Editing a minibinder against an electron transfer flavoprotein subunit

The starting design is a 68-residue minibinder that lays two helices and a short strand against its target, an electron transfer flavoprotein subunit alpha/FixB family protein from Bacillota. All structures and outcomes here are computed, reflecting predicted interface quality untested by experiment.

Target sequence: MVEAPQTVQRVHVLKQFFLPARPGIADAPVIVSAGRGIASQKNLQLVVELAGLLGGQCGVTRPLVDLGWAESSWQIGQTGQAVAPQLLIACGISGAIQHLAGISGARKIIAINTDPDAPVFSMADYRLVGDCIPILRQLIRFLRQ

Starting binder sequence: MSLRELAARALADFRRAFRERRESRGSSNRSERDRVFDRAVRLIERLFEMAASPDGGFTIEPNPSRSQ

A model of the two together, with the target as the first chain:
């Protein structure tokens, strides 16, 4: 006996048709992205806030999705969203190959990491070696003025 | 190259990248994109000011392998 799979799927399709016109991460002109170096879910809010103040979008690496800190729709990488912003600011991202594949379309990349040997620096146009948390706080304060 | 010279080169480079995106898109939302890019330029300028401060706590340098 074979069940018809179609009866359940019709309701889900209707929801997709009515999704609001939101800027998708794939079309964002500026992205601020977070990796495990952001250290906590609370600190992820700094990345979200900075992205919002810039008028851009927030992205994350897969480990943050796996931790439940962000939804999978925020994931940038080979198994997530590929992006091509004019500017991507990578915060606390070490640069696994799968993530680097998702950001290779960005026109300019600023990477912030405490580890001067982080693989993400191979793809960045500007390398900021330091703790991204105090940098994020200062930038948010600056933009709120 | 001094940090001031690097900052000037970086800002020119970012402005060029942002201009290319604006020129290649349609007319809708151009004023919003201009605001986004203006804020991005101000933020990058601020980053270089912070890096120049003795209390900044981070270094900034260009990636030579990204020259093209």
């Amino acid at each position: 006996m074979v069940e018809a799979p179609q009866t359940v799927q019709r309701v889900h399709v209707l929801k997709q048709f009515f999704l609001p016109a939101r800027p998708g991460i794939a079309d964002a002109p500026v992205i601020v992205s977070a990796g495990r170096g952001i250290a906590s879910q609370k600190n992820l809010q700094l990345v979200v806030e900075l992205a919002g103040l810039l008028g851009g979008q927030c992205g994350v690496t897969r480990p943050l999705v796996d931790l439940g800190w962000a939804e999978s729709s925020w994931q940038i990488g080979q198994t997530g969203q590929a992006v091509a912003p004019q500017l991507l600011i990578a915060c606390g991202i070490s640069g696994a190959i799968q993530h680097l594949a998702g950001i290779s379309g960005a026109r300019k990349i600023i990477a912030i990491n405490t580890d001067p040997d982080a693989p993400v620096f191979s793809m960045a146009d500007y390398r900021l070696v330091g703790d991204c948390i105090p940098i994020l706080r200062q930038l948010i304060r600056f933009l709120r003025q | 190259m001094s940090l001031r010279e690097l900052a000037a080169r970086a800002l020119a480079d970012f402005r060029r990248a942002f201009r290319e995106r604006r020129e290649s898109r349609g007319s809708s939302n151009r004023s919003e994109r201009d605001r986004v890019f203006d804020r991005a330029v101000r933020l990058i300028e601020r980053l270089f000011e912070m890096a120049a401060s003795p209390d900044g706590g981070f270094t900034i340098e260009p990636n030579p392998s990204r020259s093209q």

The binder's first helix lies along target Q86, L87, R107, K108 and Y126. Its second covers a hydrophobic patch that includes target L50, L54, L139 and F142. The strand pairs with the backbone of target R127 and V129, and the tail reaches target F121 to D125. Each round edits the incumbent, the best binder so far.

1. What happens with R39P/R42H/M50F/R66F? In the second helix, R39 hydrogen-bonds to the backbone of target L53, R42 meets target F142, and M50 touches target I135, Q138 and L139; in the tail, R66 pairs with target D125. Computed binding goes down sharply. P39 and F66 only graze the target, giving up hydrogen bonds and a salt bridge. Proline may also distort the helix, though no single edit can be blamed.

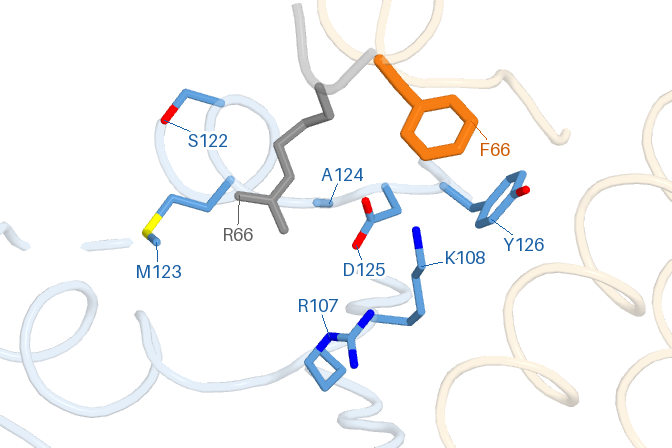
R66F is shown near target M123 and D125, with the old side chain gray, the new one orange and target residues blue. These views use one predicted model apiece and draw its polar contacts as dashes; the text follows the consensus of the predictions, so the two can differ.

2. How does A10L/R46F fare, when A10 in the first helix touches target Y126 and R46 in the second lies against target L139 and F142? It underperforms badly in silico. L10 adds target K108 and F46 adds target Q138, but binder F14 loses target K108, I110 and Y126. The leucine may be crowding the bulky phenylalanine one helical turn away.

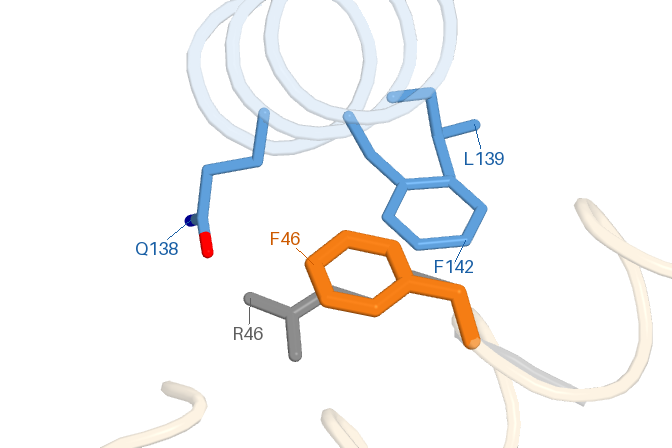
R46F appears beside target Q138, L139 and F142.

3. What about F18L/I60K, where F18 in the first helix rests on target Q86 and L87, and I60 in the strand on target L128? This design is far less likely to bind, by the model. K60 finds no lasting partner, and the binder shifts, with L18 now against target P29, V30 and Q86. A charge at a hydrophobic strand site is a plausible cause, although the smaller L18 may contribute.

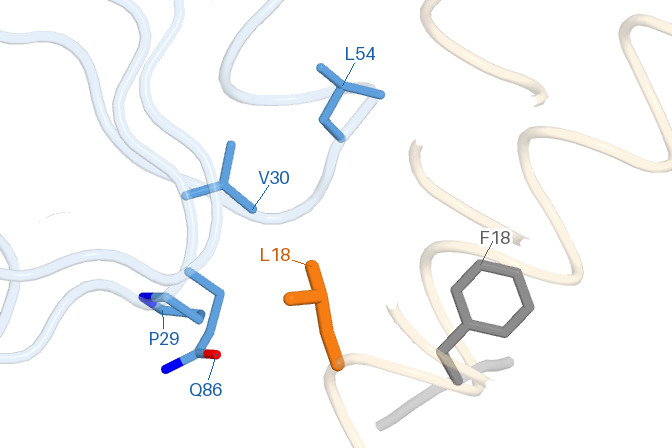
F18L is drawn near target P29, V30 and Q86, with the old binder laid onto the new pose.

4. Where does F14I/A17D/R22M/S28A lead? In the first helix, F14 sits among target L87, K108, I110 and Y126, and A17 meets target Q86 and R107; binder R22 and S28 have no regular contacts. The result is expected to be a weaker binder. D17 gains a salt bridge to target R107, but I14 merely brushes target K108, and binder R21 loses its hydrogen bond to target Q86. The smaller isoleucine may leave a gap beside binder A10.

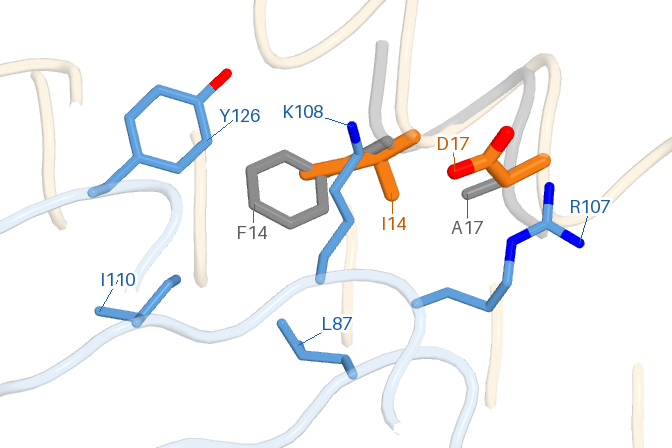
A17D and F14I are shown with target L87, R107, K108 and Y126.

5. And A10L/F14I, which changes both the alanine on target Y126 and the phenylalanine among target L87, K108, I110 and Y126? It outperforms the starting design in silico and becomes the incumbent. L10 spans target K108 and Y126, while I14 touches target L87 and K108. Each edit has appeared in a losing combination, so their sizes probably complement each other, one growing as its neighbor shrinks.

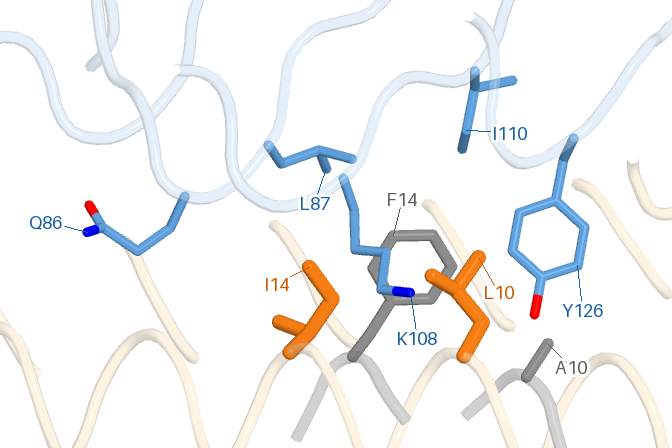
F14I and A10L appear among target L87, K108, I110 and Y126.

6. What does R9W/L10V/V36Y/E61F do? Binder R9 skims target Y126, L10 touches target K108 and Y126, V36 in the second helix meets target P29 and G55, and E61 pairs with the backbone of target R127. The set is predicted to be very harmful. W9 leans on target Y126 and F61 on target R127 and V129, but V10 loses target K108, and Y36 leaves target P29 for L53 and L54. Possibly valine undoes the fit with binder I14, or tyrosine is too large for its site.

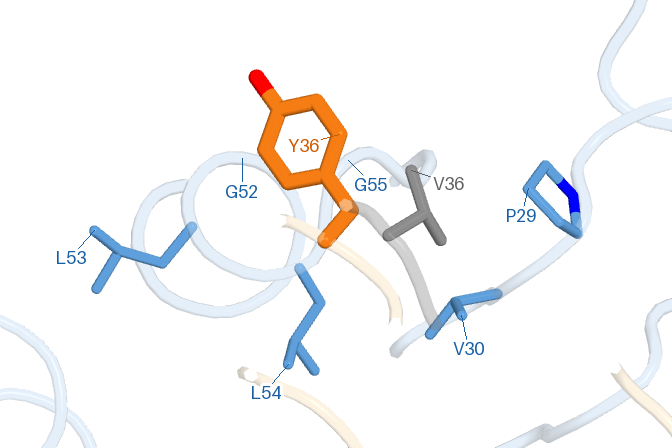
V36Y is shown near target P29, L53, L54 and G55.

7. What follows from T59V/N63D? Binder T59 pairs with the backbone of target V129, while N63 in the tail hydrogen-bonds to target R127 and the backbone of target F121, S122, A124 and D125. Computed binding goes down. V59 preserves the strand pairing, but D63 holds only target D125. The likely reason is that asparagine's amide can donate hydrogen bonds to backbone carbonyls, which aspartate's carboxylate cannot.

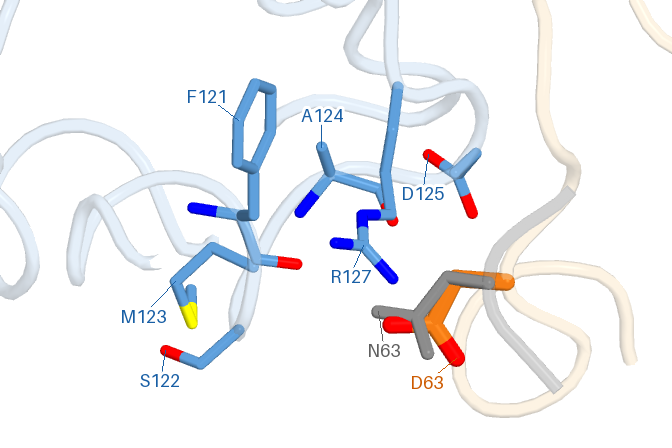
N63D is drawn with target F121 through D125 and R127.

8. How does the interface respond to L10I/A17Y/L43F/R46Y? L10 touches target K108 and Y126, A17 target Q86 and R107, and R46 target L139 and F142; L43 nestles among target L50, L54, I89 and L139. By the model, the design is much less likely to bind. It cannot be placed reliably on the target, so no contacts explain the result. Overcrowding by the new rings is only a guess.

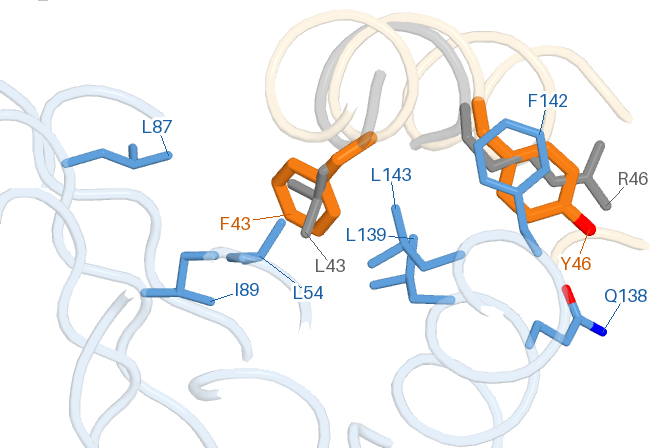
L43F and R46Y are shown with target L54, I89, L139 and F142.

9. What of A17D/R46Y/T59V/N63Y, given A17 beside target Q86 and R107, R46 on target L139 and F142, T59 paired with target V129, and N63 bonded to the target loop around A124? It underperforms the incumbent by a wide margin in silico. D17 forms a salt bridge with target R107 and Y46 adds target Q138. Y63 rests on target F121 and S122 but keeps only the backbone hydrogen bond to target D125, which again suggests that the amide matters.

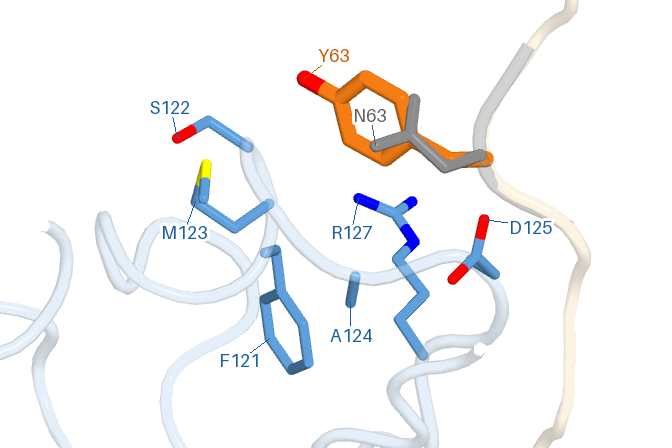
N63Y appears near target F121, S122, D125 and R127.

10. Which way does F18L/R46I move things, with F18 against target P29 and Q86 and R46 against target L139 and F142? The pair is expected to give a much weaker binder. I46 adds target L143, yet L18 loses target P29, binder R21 loses its hydrogen bond to target Q86, and binder R42 leaves target F142. Both designs containing F18L fare poorly, hinting that the ring is useful, though neither isolates it.

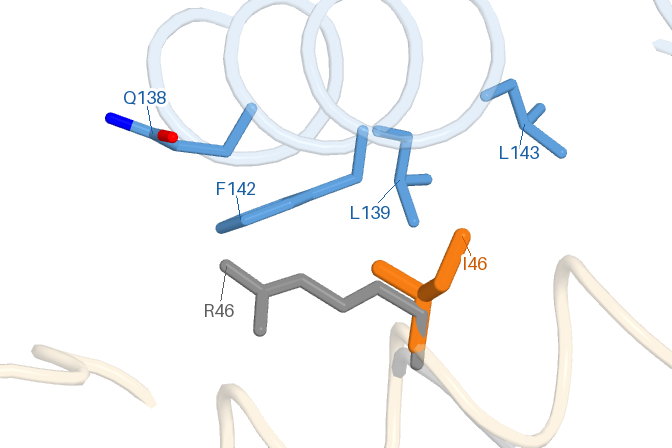
R46I is shown beside target L139, F142 and L143.

11. What comes of E20D/R66K, when E20 in the first helix forms a salt bridge with target R107, and R66 bonds to target D125 and the backbone of M123? The edits are predicted to be harmless, with no real gain, so the incumbent stays. D20 keeps its salt bridge, while K66 simply lies against target D125. The arginine's polar bonds therefore seem dispensable here.

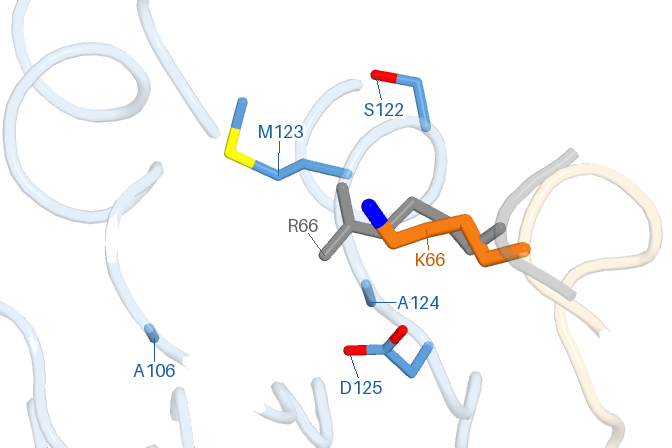
R66K is drawn near target M123 and D125.

12. And E20K/R46Q, replacing the glutamate paired with target R107 and the arginine along target L139 and F142? Here computed binding goes down. Q46 keeps the same neighbors, whereas K20 puts a positive charge close to target R107. Trading attraction for repulsion is the likeliest explanation, although the glutamine is not tested alone.

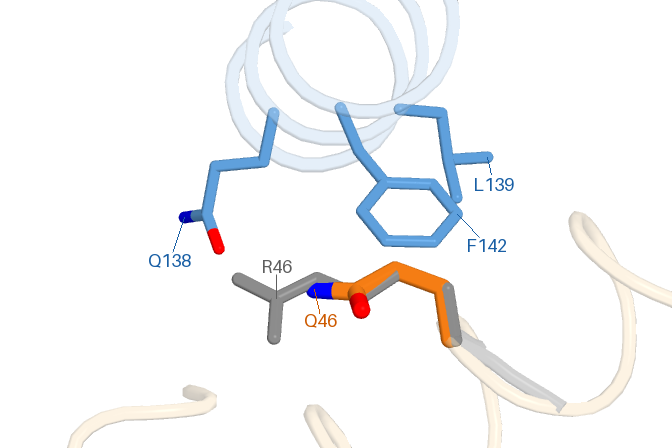
R46Q appears with target Q138, L139 and F142.

13. How does L6M/R33I/R46F/S67L compare? Binder L6 touches target Y126 and R46 touches target L139 and F142, while R33 and S67 have no settled partners. The set is predicted to be helpful and joins A10L/F14I in the incumbent. M6 stays on target Y126, I33 and L67 remain unengaged, F46 meets target Q138 and F142, and binder L47 regains target L139. Aromatic packing may account for the gain, but the other edits could share the credit.

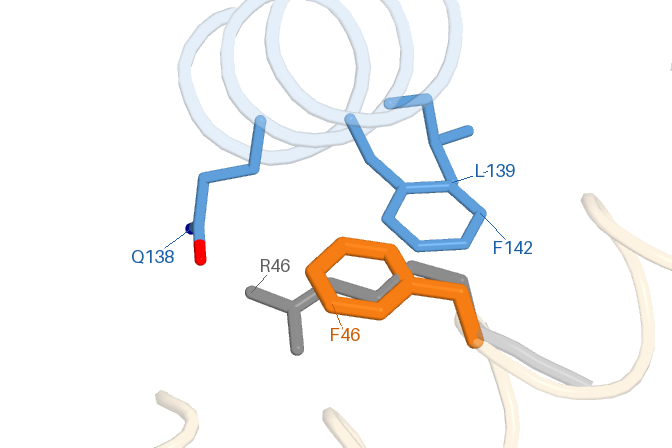
R46F is shown next to target Q138, L139 and F142.

14. What is the effect of V36I/P62A, where V36 sits against target P29, V30 and G55, and P62 at the strand's end touches target Y126? Computed binding holds about level, and neither edit is kept. Both new residues retain those partners, though binder I60 loses target Y126. These sites appear to tolerate modest changes among nonpolar side chains.

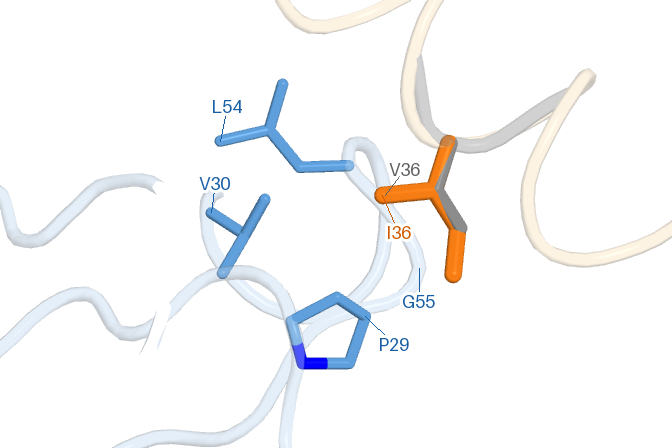
V36I is drawn beside target P29, V30 and G55.

15. What if the edits are A17D/V36I, with A17 next to target Q86 and R107 and V36 on target P29, V30 and G55? The design performs much like the incumbent in silico and does not replace it. I36 keeps the same contacts, and D17 adds a salt bridge to target R107. Perhaps the cost of drawing charges away from water offsets their attraction.

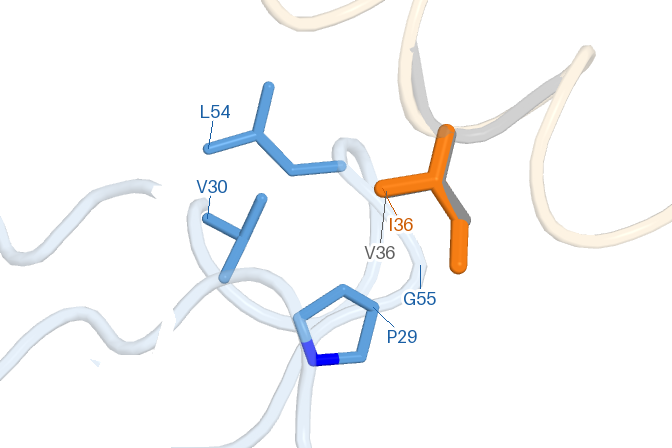
V36I appears among target P29, V30, L54 and G55.

16. How about A17D/S28A, changing the alanine by target Q86 and R107 along with a loop serine that has no stable contact? By the model, it is about as likely to bind, and the incumbent stands. D17 again pairs with target R107, and A28 stays unengaged. Binder R16 comes close to target K108, a meeting of like charges that might cancel some benefit.

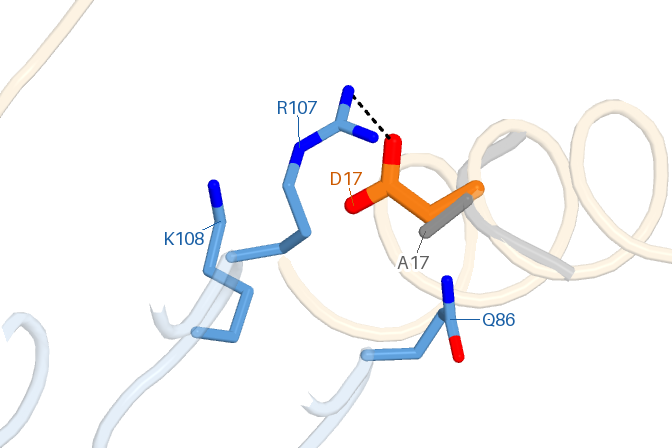
A17D is shown with target Q86, R107 and K108.

17. What does A17D/S53R bring, when A17 borders target Q86 and R107 and the loop residue S53 has no consistent partner? The pair is predicted to be neutral and is not carried forward. The salt bridge from D17 to target R107 returns, while R53 only skims target Q138. Both contacts may be too peripheral to matter.

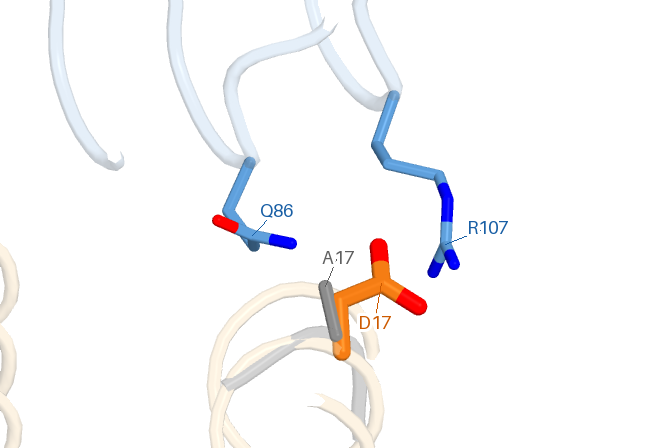
A17D is drawn beside target Q86 and R107.

18. Where does G56P/P62A land, given that G56 lies in a loop with no persistent contact and P62 rests on target Y126? Computed binding scarcely moves, leaving the incumbent in place. P56 gains no partner and A62 still touches target Y126. Binder E61 gains side contact with target R127, while binder L47 loses target I110 and L139 and binder I60 loses target Y126; these shifts apparently have little net effect.

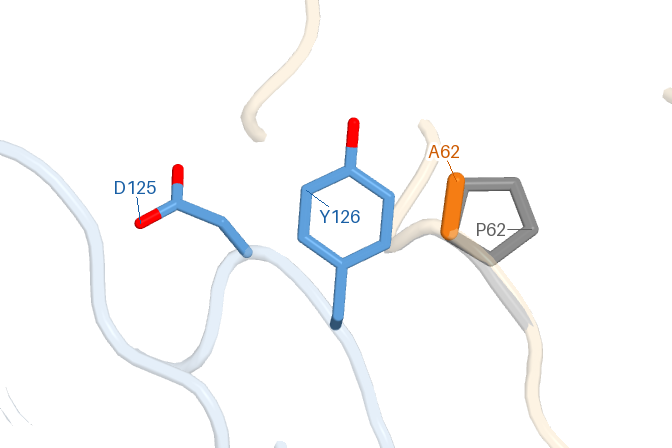
P62A appears near target D125 and Y126.

19. What results from V36I/S53R, altering the valine on target P29, V30 and G55 and the unengaged loop serine? It is expected to bind about as well as the incumbent, which stays. I36 preserves the valine's contacts, and R53 hydrogen-bonds to target Q138. Water probably competes for such a bond, limiting its worth.

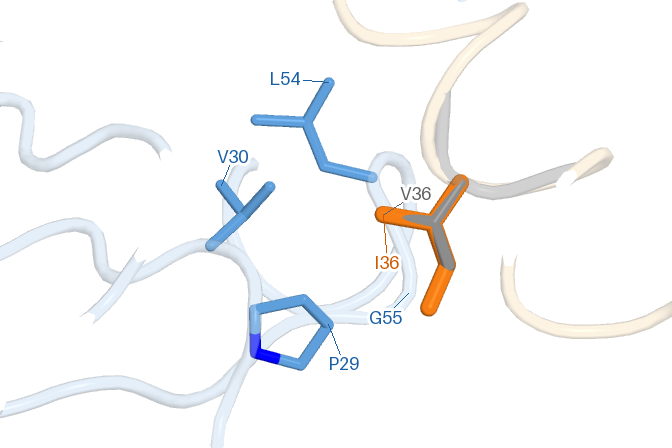
V36I is shown against target P29, V30 and G55.

The best design overall comes from round 13. It carries L6M/A10L/F14I/R33I/R46F/S67L, has a confidently modelled interface, and is expected to be a stronger binder than the start.

Final binder sequence: MSLREMAARLLADIRRAFRERRESRGSSNRSEIDRVFDRAVRLIEFLFEMAASPDGGFTIEPNPSRLQ

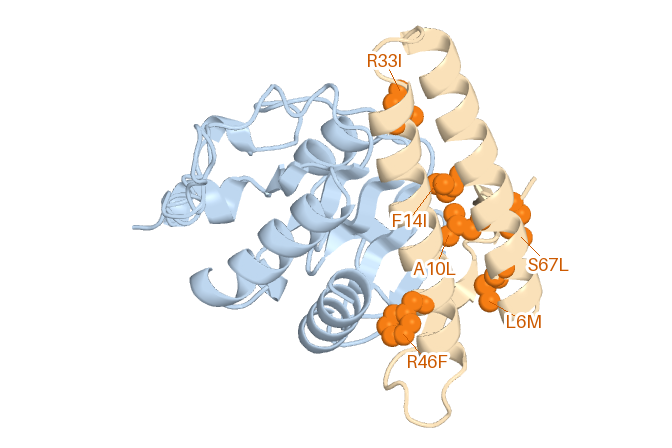
The whole final complex has the target in pale blue and the binder in pale orange, with side chains that differ from the start as orange spheres.

So what does this target want? The predictions favor hydrophobic side chains sized to fit together. In the first helix, that means L10 with I14 against target L87, K108 and Y126, and probably a ring at binder position 18. In the second, they favor valine or isoleucine at 36, and the best design has L43, L47 and M50 on the hydrophobic patch, with F46 beside target F142.

They also favor a paired strand at binder positions 59 to 61 with nonpolar I60 on target L128, asparagine at 63 to hydrogen-bond with the target's loop, and an acidic residue at 20 facing target R107. Extra polar contacts from binder positions 17 and 53 bring no predicted gain, and position 66 accepts lysine.

Because the edits come in groups, the cautions are inferences: avoid proline within the second helix, lysine at 20 or 60, loss of the amide at 63, changing only one of positions 10 and 14, and bulky rings at 36 or 43.